# Binding an alanine-rich surface on dihydroneopterin aldolase

This site on dihydroneopterin aldolase from Acetobacteraceae posed a problem of mixed chemistry. Its helices displayed many alanines, whose methyl groups offer little nonpolar surface to grip, alongside arginines, which are long, flexible and positively charged. A binder had to accommodate both within a small area.

Target sequence: MSHLPDAARGLRRVFVRRLAVNARLGAYPEEEVAPQRVLIDLDLLAQDDSAPHGVGADDLARVVDYAAMADVARRIALGGHVRLAETLAERIACALLAADARVVSARVTVEKPDIIADVAGVGVTVERLRR

Starting minibinder, 63 residues: SNIDLRYIAESLEAGGDYAPAAIEVVEALPKEVRRAYRREKDEELKKRLYKALKKYGLDGVVQ

All structures and changes in binding described here came from prediction, not from experiment. Each variant carried one replacement in the binder and was compared with the reference, meaning the best design up to that point.

## The N-terminal segment and the end of helix 2

With alanine in place of Ile8, in helix 1, predicted affinity fell. Isoleucine had only grazed target Ala98, and alanine made no lasting contact. Binder Tyr7 and Ala28 gained contacts with target Arg131 and Val72, respectively, so the interface offered little explanation. The larger side chain may have supported the binder's own fold.

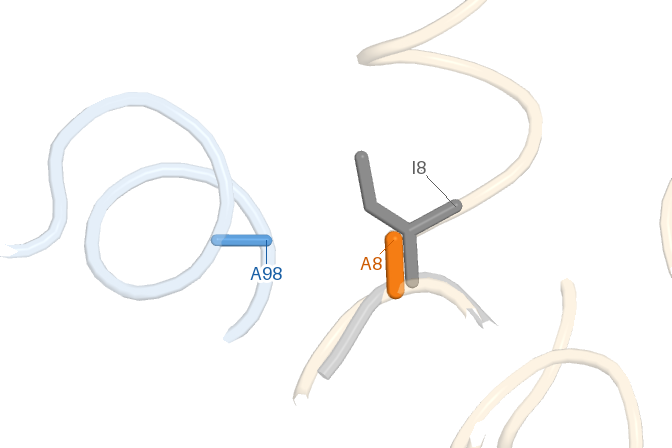
Alanine in place of Ile8 near target Ala98, with the old side chain gray, the new one orange and the target's residues blue. These views use one predicted model apiece and draw its polar contacts as dashes; the text goes by what most predictions agree on, which may be fewer bonds.

Valine in place of Asp4, in the N-terminal loop, was predicted to destabilize the complex severely. Aspartate had rested against target Ala98 and Ala101, shared a backbone hydrogen bond with Ala98 and formed a salt bridge with target Arg130. The variant could not be placed reliably on the target. Valine has no charge, so loss of the salt bridge was a plausible cause.

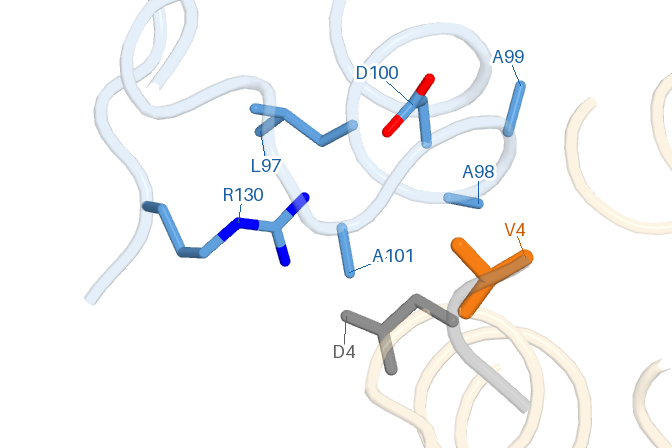
Valine in place of Asp4, laid onto the reference pose beside target Ala98, Ala101 and Arg130.

Leucine in place of Asp4 sent computed binding sharply down, and no dependable model of the complex emerged. Leucine branches at the same carbon as aspartate and roughly resembles it in shape, which suggested that shape could not substitute for the carboxylate facing target Arg130.

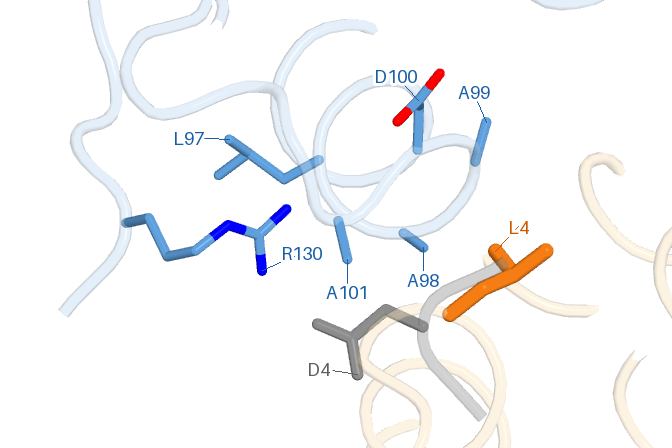
Leucine in place of Asp4, laid onto the reference pose beside target Ala98, Ala101 and Arg130.

The variant with glutamate in place of Ala28, at the end of helix 2, underperformed in silico. Alanine had touched target Arg75, and glutamate kept that contact while adding a salt bridge. The new ion pair may not have repaid the cost of stripping water from the charges and restraining a flexible side chain.

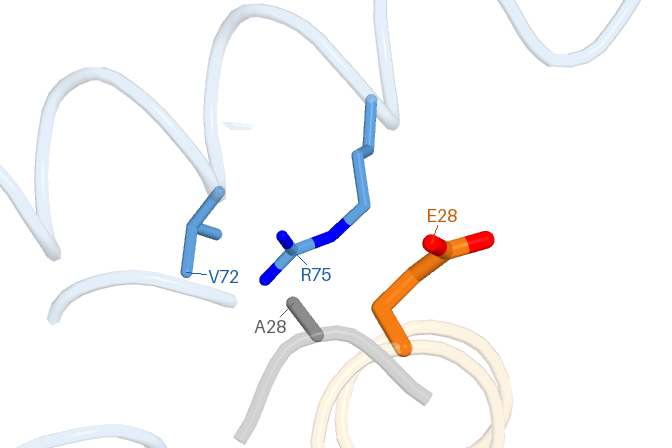
Glutamate in place of Ala28, with target Val72 and Arg75.

With glutamate in place of Asp4, predicted affinity fell steeply. The binder's position on the target became uncertain even though the negative charge was preserved. Glutamate is longer by one methylene, so the loop probably needed aspartate's reach to pair with target Arg130 while holding its backbone against target Ala98.

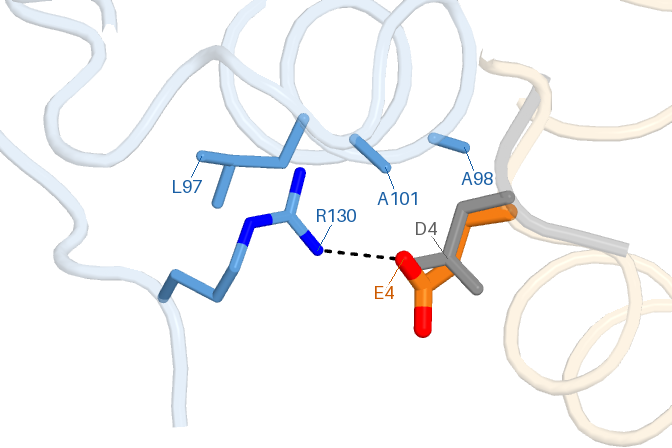
Glutamate in place of Asp4, with target Leu97, Ala98, Ala101 and Arg130.

## Along helix 2 and into the following loop

Alanine in place of Glu24, in helix 2, was predicted to stabilize the complex, and this variant became the reference. Both side chains lay against target Ile76, but binder Glu27 now also met target Arg75, and binder Ala28 met target Val72. A methyl group likely suited the nonpolar isoleucine better than a charged side chain did, and its small size may have let the helix settle closer.

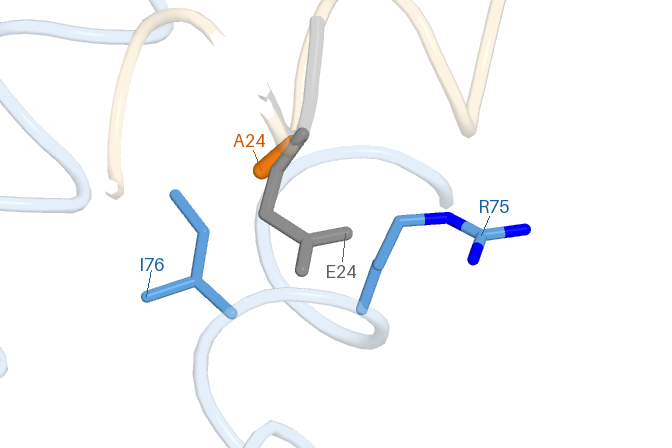
Alanine in place of Glu24, with target Arg75 and Ile76.

Aspartate in place of Glu27, a turn farther along, left computed binding about level. Glutamate had engaged target Arg75 through packing, a salt bridge and a hydrogen bond involving the backbone, whereas aspartate kept only the packing. Those polar interactions apparently contributed little on balance. The reference retained Glu27.

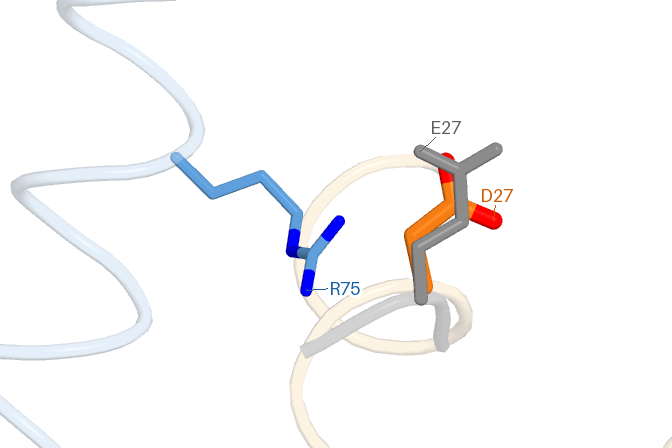
Aspartate in place of Glu27, with target Arg75.

With lysine in place of Pro20, early in helix 2, predicted affinity rose, and the replacement was carried forward. Like proline, lysine leaned on target Arg91, although it brought two positive charges close together. Meanwhile, binder Asp17 gained packing and a salt bridge with that arginine. This pairing, perhaps helped by a more regular helix without proline, may have outweighed the repulsion.

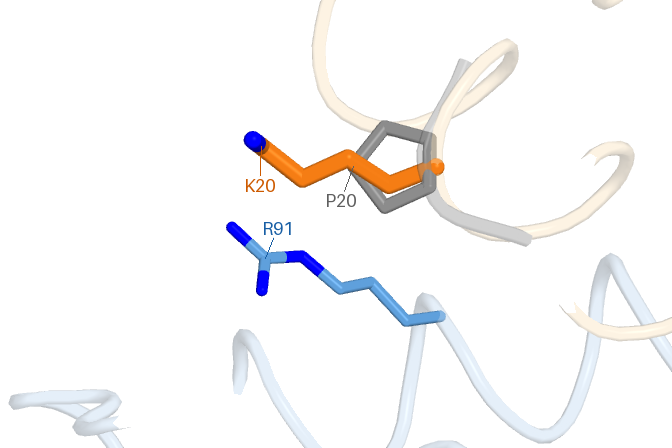
Lysine in place of Pro20, with target Arg91.

Arginine in place of Leu29, in the loop after helix 2, brought computed binding down. Leucine had covered target Ala68 and Val72. Arginine still reached Ala68 and formed a salt bridge with target Asp71, but it left Val72, and binder Ala28 also shifted from that valine to target Arg75. Covering the nonpolar valine seemed to matter more than adding an ion pair.

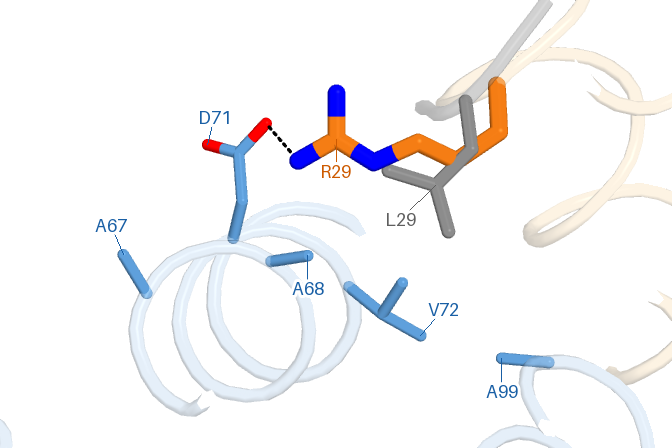
Arginine in place of Leu29, with target Ala68, Asp71 and Val72.

The variant with tryptophan in place of Asp17, near the start of helix 2, underperformed badly in silico. The ring spread across target Gly79, Gly80, Val82 and Arg91, but the salt bridge to Arg91 was gone. Although other contacts appeared along helix 2, binder Asp4, Tyr7 and Tyr18 lost touch with target Ala101, Leu97 and Cys94, respectively. The binder appeared to have shifted into a less favorable position.

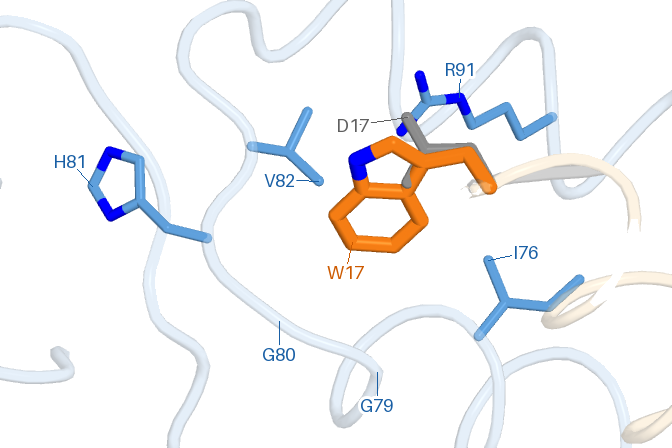
Tryptophan in place of Asp17 near target Gly79, Gly80, Val82 and Arg91, with the old binder laid onto the new pose.

## The surface around target Ala98

Tyrosine in place of Asp4 was predicted to destabilize the complex greatly. No trustworthy bound arrangement was found, so its contacts could not be read. A bulky, neutral ring presumably could not reproduce the compact link between aspartate and target Arg130, even with a hydroxyl available for hydrogen bonding.

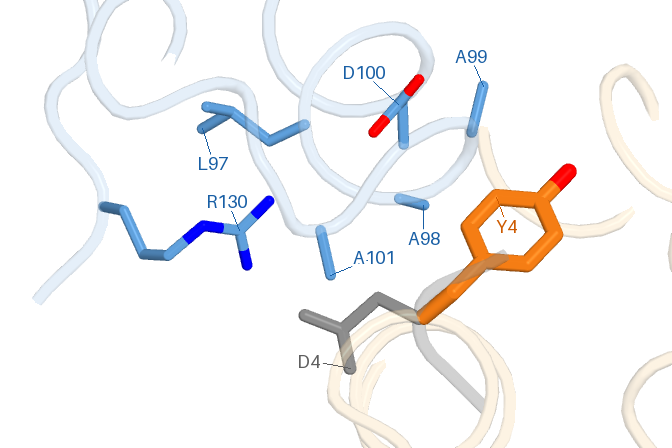
Tyrosine in place of Asp4, laid onto the reference pose beside target Ala98, Ala101 and Arg130.

The variant with leucine in place of Tyr7, in helix 1, outperformed the reference in silico and succeeded it. Both residues sat against target Leu97 and Ala98, so no new partner explained the gain. An aliphatic side chain may simply have fitted this aliphatic patch more snugly than a flat ring with a polar tip.

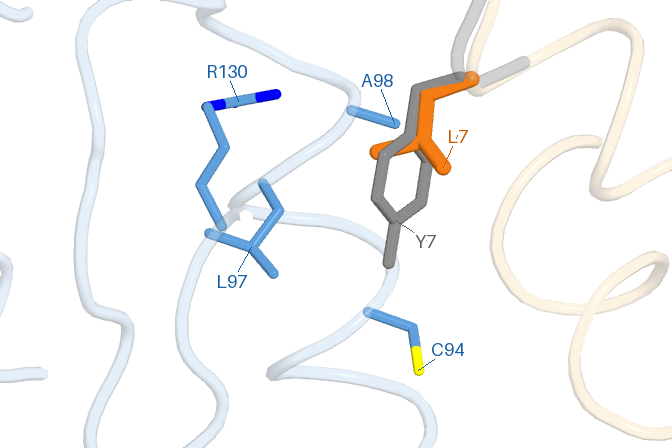
Leucine in place of Tyr7, with target Cys94, Leu97, Ala98 and Arg130.

With isoleucine in place of Val25, in helix 2, predicted affinity fell a long way. Valine had nestled against target Ala95 and Ala99. Isoleucine touched both and added target Ala98, but binder Ala21 lost contact with target Cys94. Alanines on a helix have little freedom to move aside, so even one extra carbon may have propped the surfaces apart.

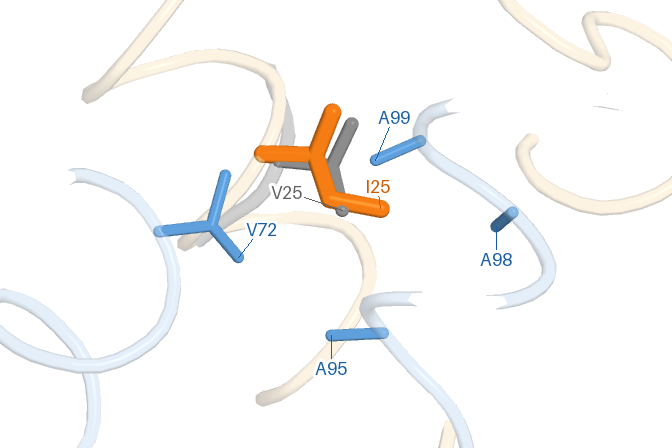
Isoleucine in place of Val25, with target Val72, Ala95, Ala98 and Ala99.

## The flanks of the interface and beyond

Glutamate in place of Asp17 left predicted affinity essentially unchanged, and aspartate stayed in the reference. The longer side chain preserved the salt bridge with target Arg91 but no longer packed against it. In contrast to binder position 4, this position seemed to need the charge more than a particular length.

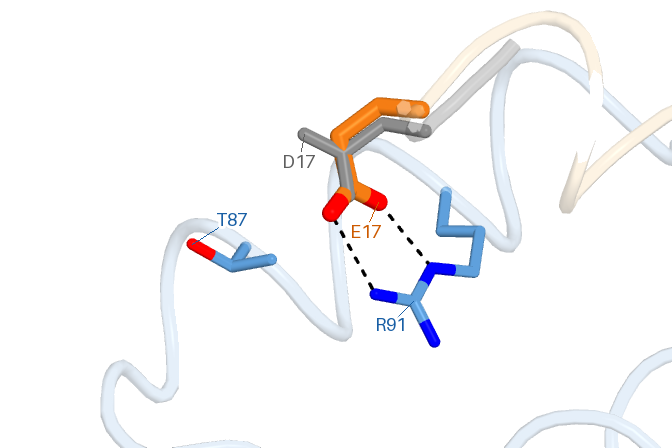
Glutamate in place of Asp17, with target Thr87 and Arg91.

With alanine in place of Lys47, in helix 4, computed binding held roughly steady, and the replacement was not kept. Neither residue made a persistent contact with the target, consistent with a position outside the interface.

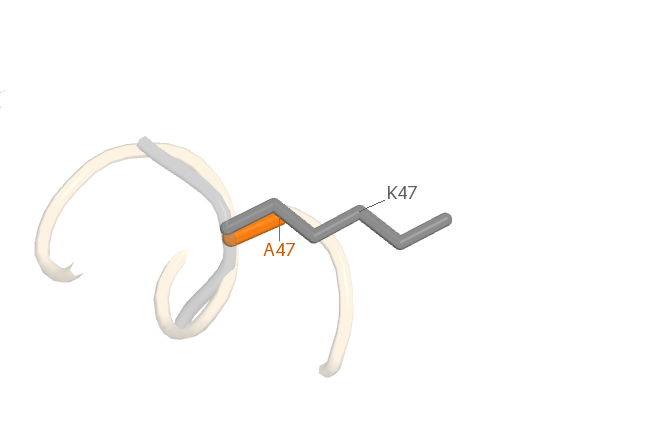
Alanine in place of Lys47, with no target residue near enough to be drawn.

Tryptophan in place of Asp17, now in the reference containing Leu7, drove computed binding far down. This time the ring touched only target Arg91, and the salt bridge was again lost. Because the two tryptophan variants made different contacts, the missing charge was a likely common cause, although bulk could also have contributed.

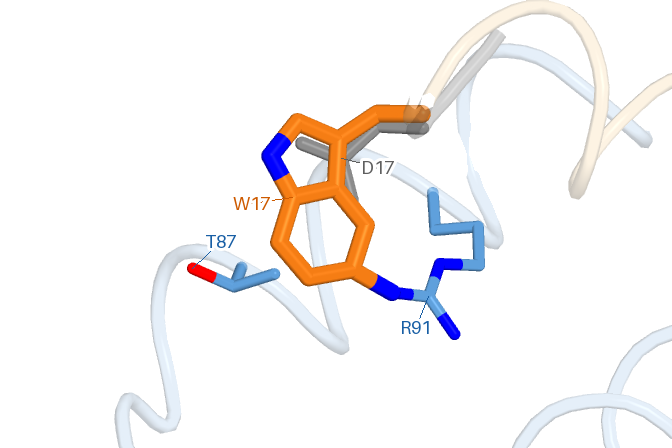
Tryptophan in place of Asp17, with target Thr87 and Arg91.

The variant with histidine in place of Asn2, in the N-terminal loop, roughly matched the reference in silico and was not adopted. Both residues lay against target Asp100 and Arg102 and shared a backbone hydrogen bond with target Ala101. Histidine added a hydrogen bond to Arg102 without evident benefit, perhaps because water could serve that arginine equally well.

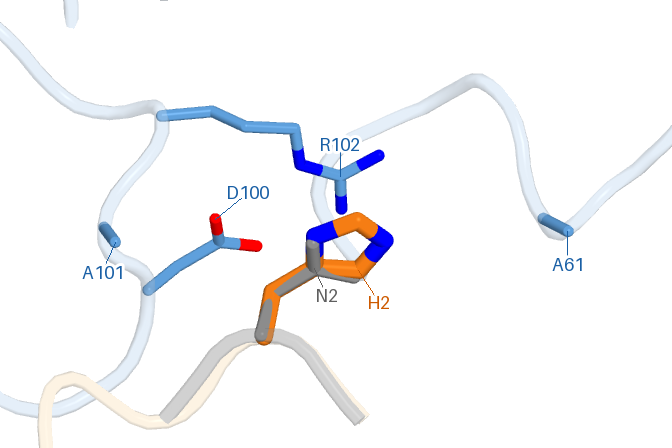
Histidine in place of Asn2, with target Asp100, Ala101 and Arg102.

Glutamate in place of Leu7 was predicted to destabilize the complex strongly. It kept the contact with target Ala98 but lost target Leu97, while binder Lys20 and Ala21 lost their packing against target Arg91 and Cys94, respectively. A carboxylate probably suited this nonpolar patch poorly, and the disturbance seemed to spread to helix 2.

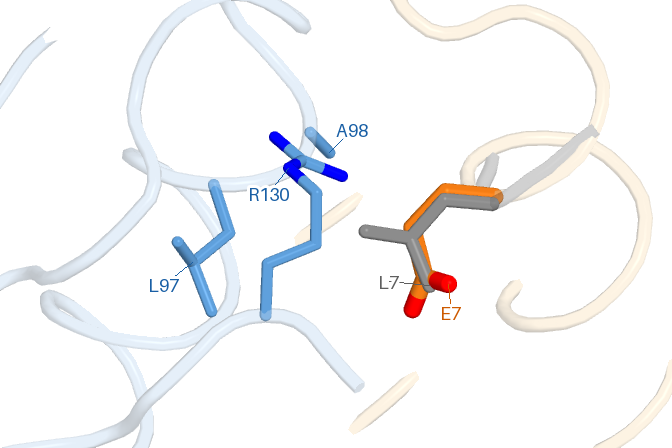
Glutamate in place of Leu7, with target Leu97, Ala98 and Arg130.

## The interface as a whole

The best design combined leucine in place of Tyr7, lysine in place of Pro20 and alanine in place of Glu24. It far outperformed the starting design in silico, and its interface was modelled with confidence.

Final sequence: SNIDLRLIAESLEAGGDYAKAAIAVVEALPKEVRRAYRREKDEELKKRLYKALKKYGLDGVVQ

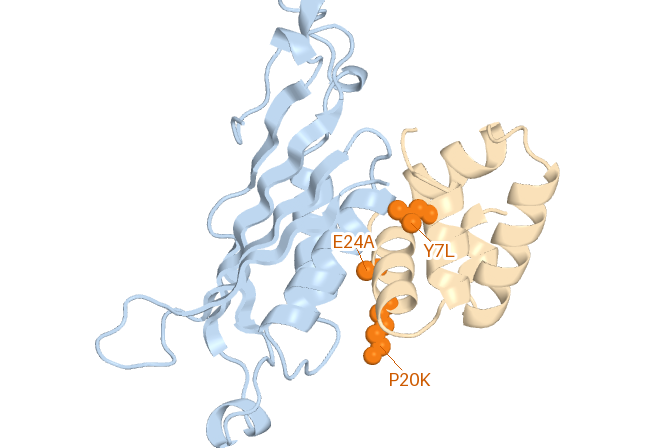
The final complex, with the target pale blue, the binder pale orange and the side chains that differ from the start as orange spheres.

The predictions favored a closely fitted nonpolar center with an acidic residue on either side. Binder Asp4 paired with target Arg130 and tolerated none of the replacements tried, while its backbone and that of binder Asn2 made hydrogen bonds to the target's backbone. Binder position 17 accepted either aspartate or glutamate opposite target Arg91, and lysine was preferred to proline at nearby position 20.

For the nonpolar contacts, the predictions favored leucine at binder position 7 against target Leu97 and Ala98, valine at 25 against target Ala95 and Ala99, alanines at 24 and 28 against target Ile76 and Val72, and leucine at 29 over target Ala68 and Val72. They argued against glutamate at 7, 24 or 28, arginine at 29, tryptophan at 17 and extra bulk at 25. An added salt bridge or a wider spread of contacts did not by itself raise predicted affinity, and close fit to the target's small nonpolar side chains appeared to count for more.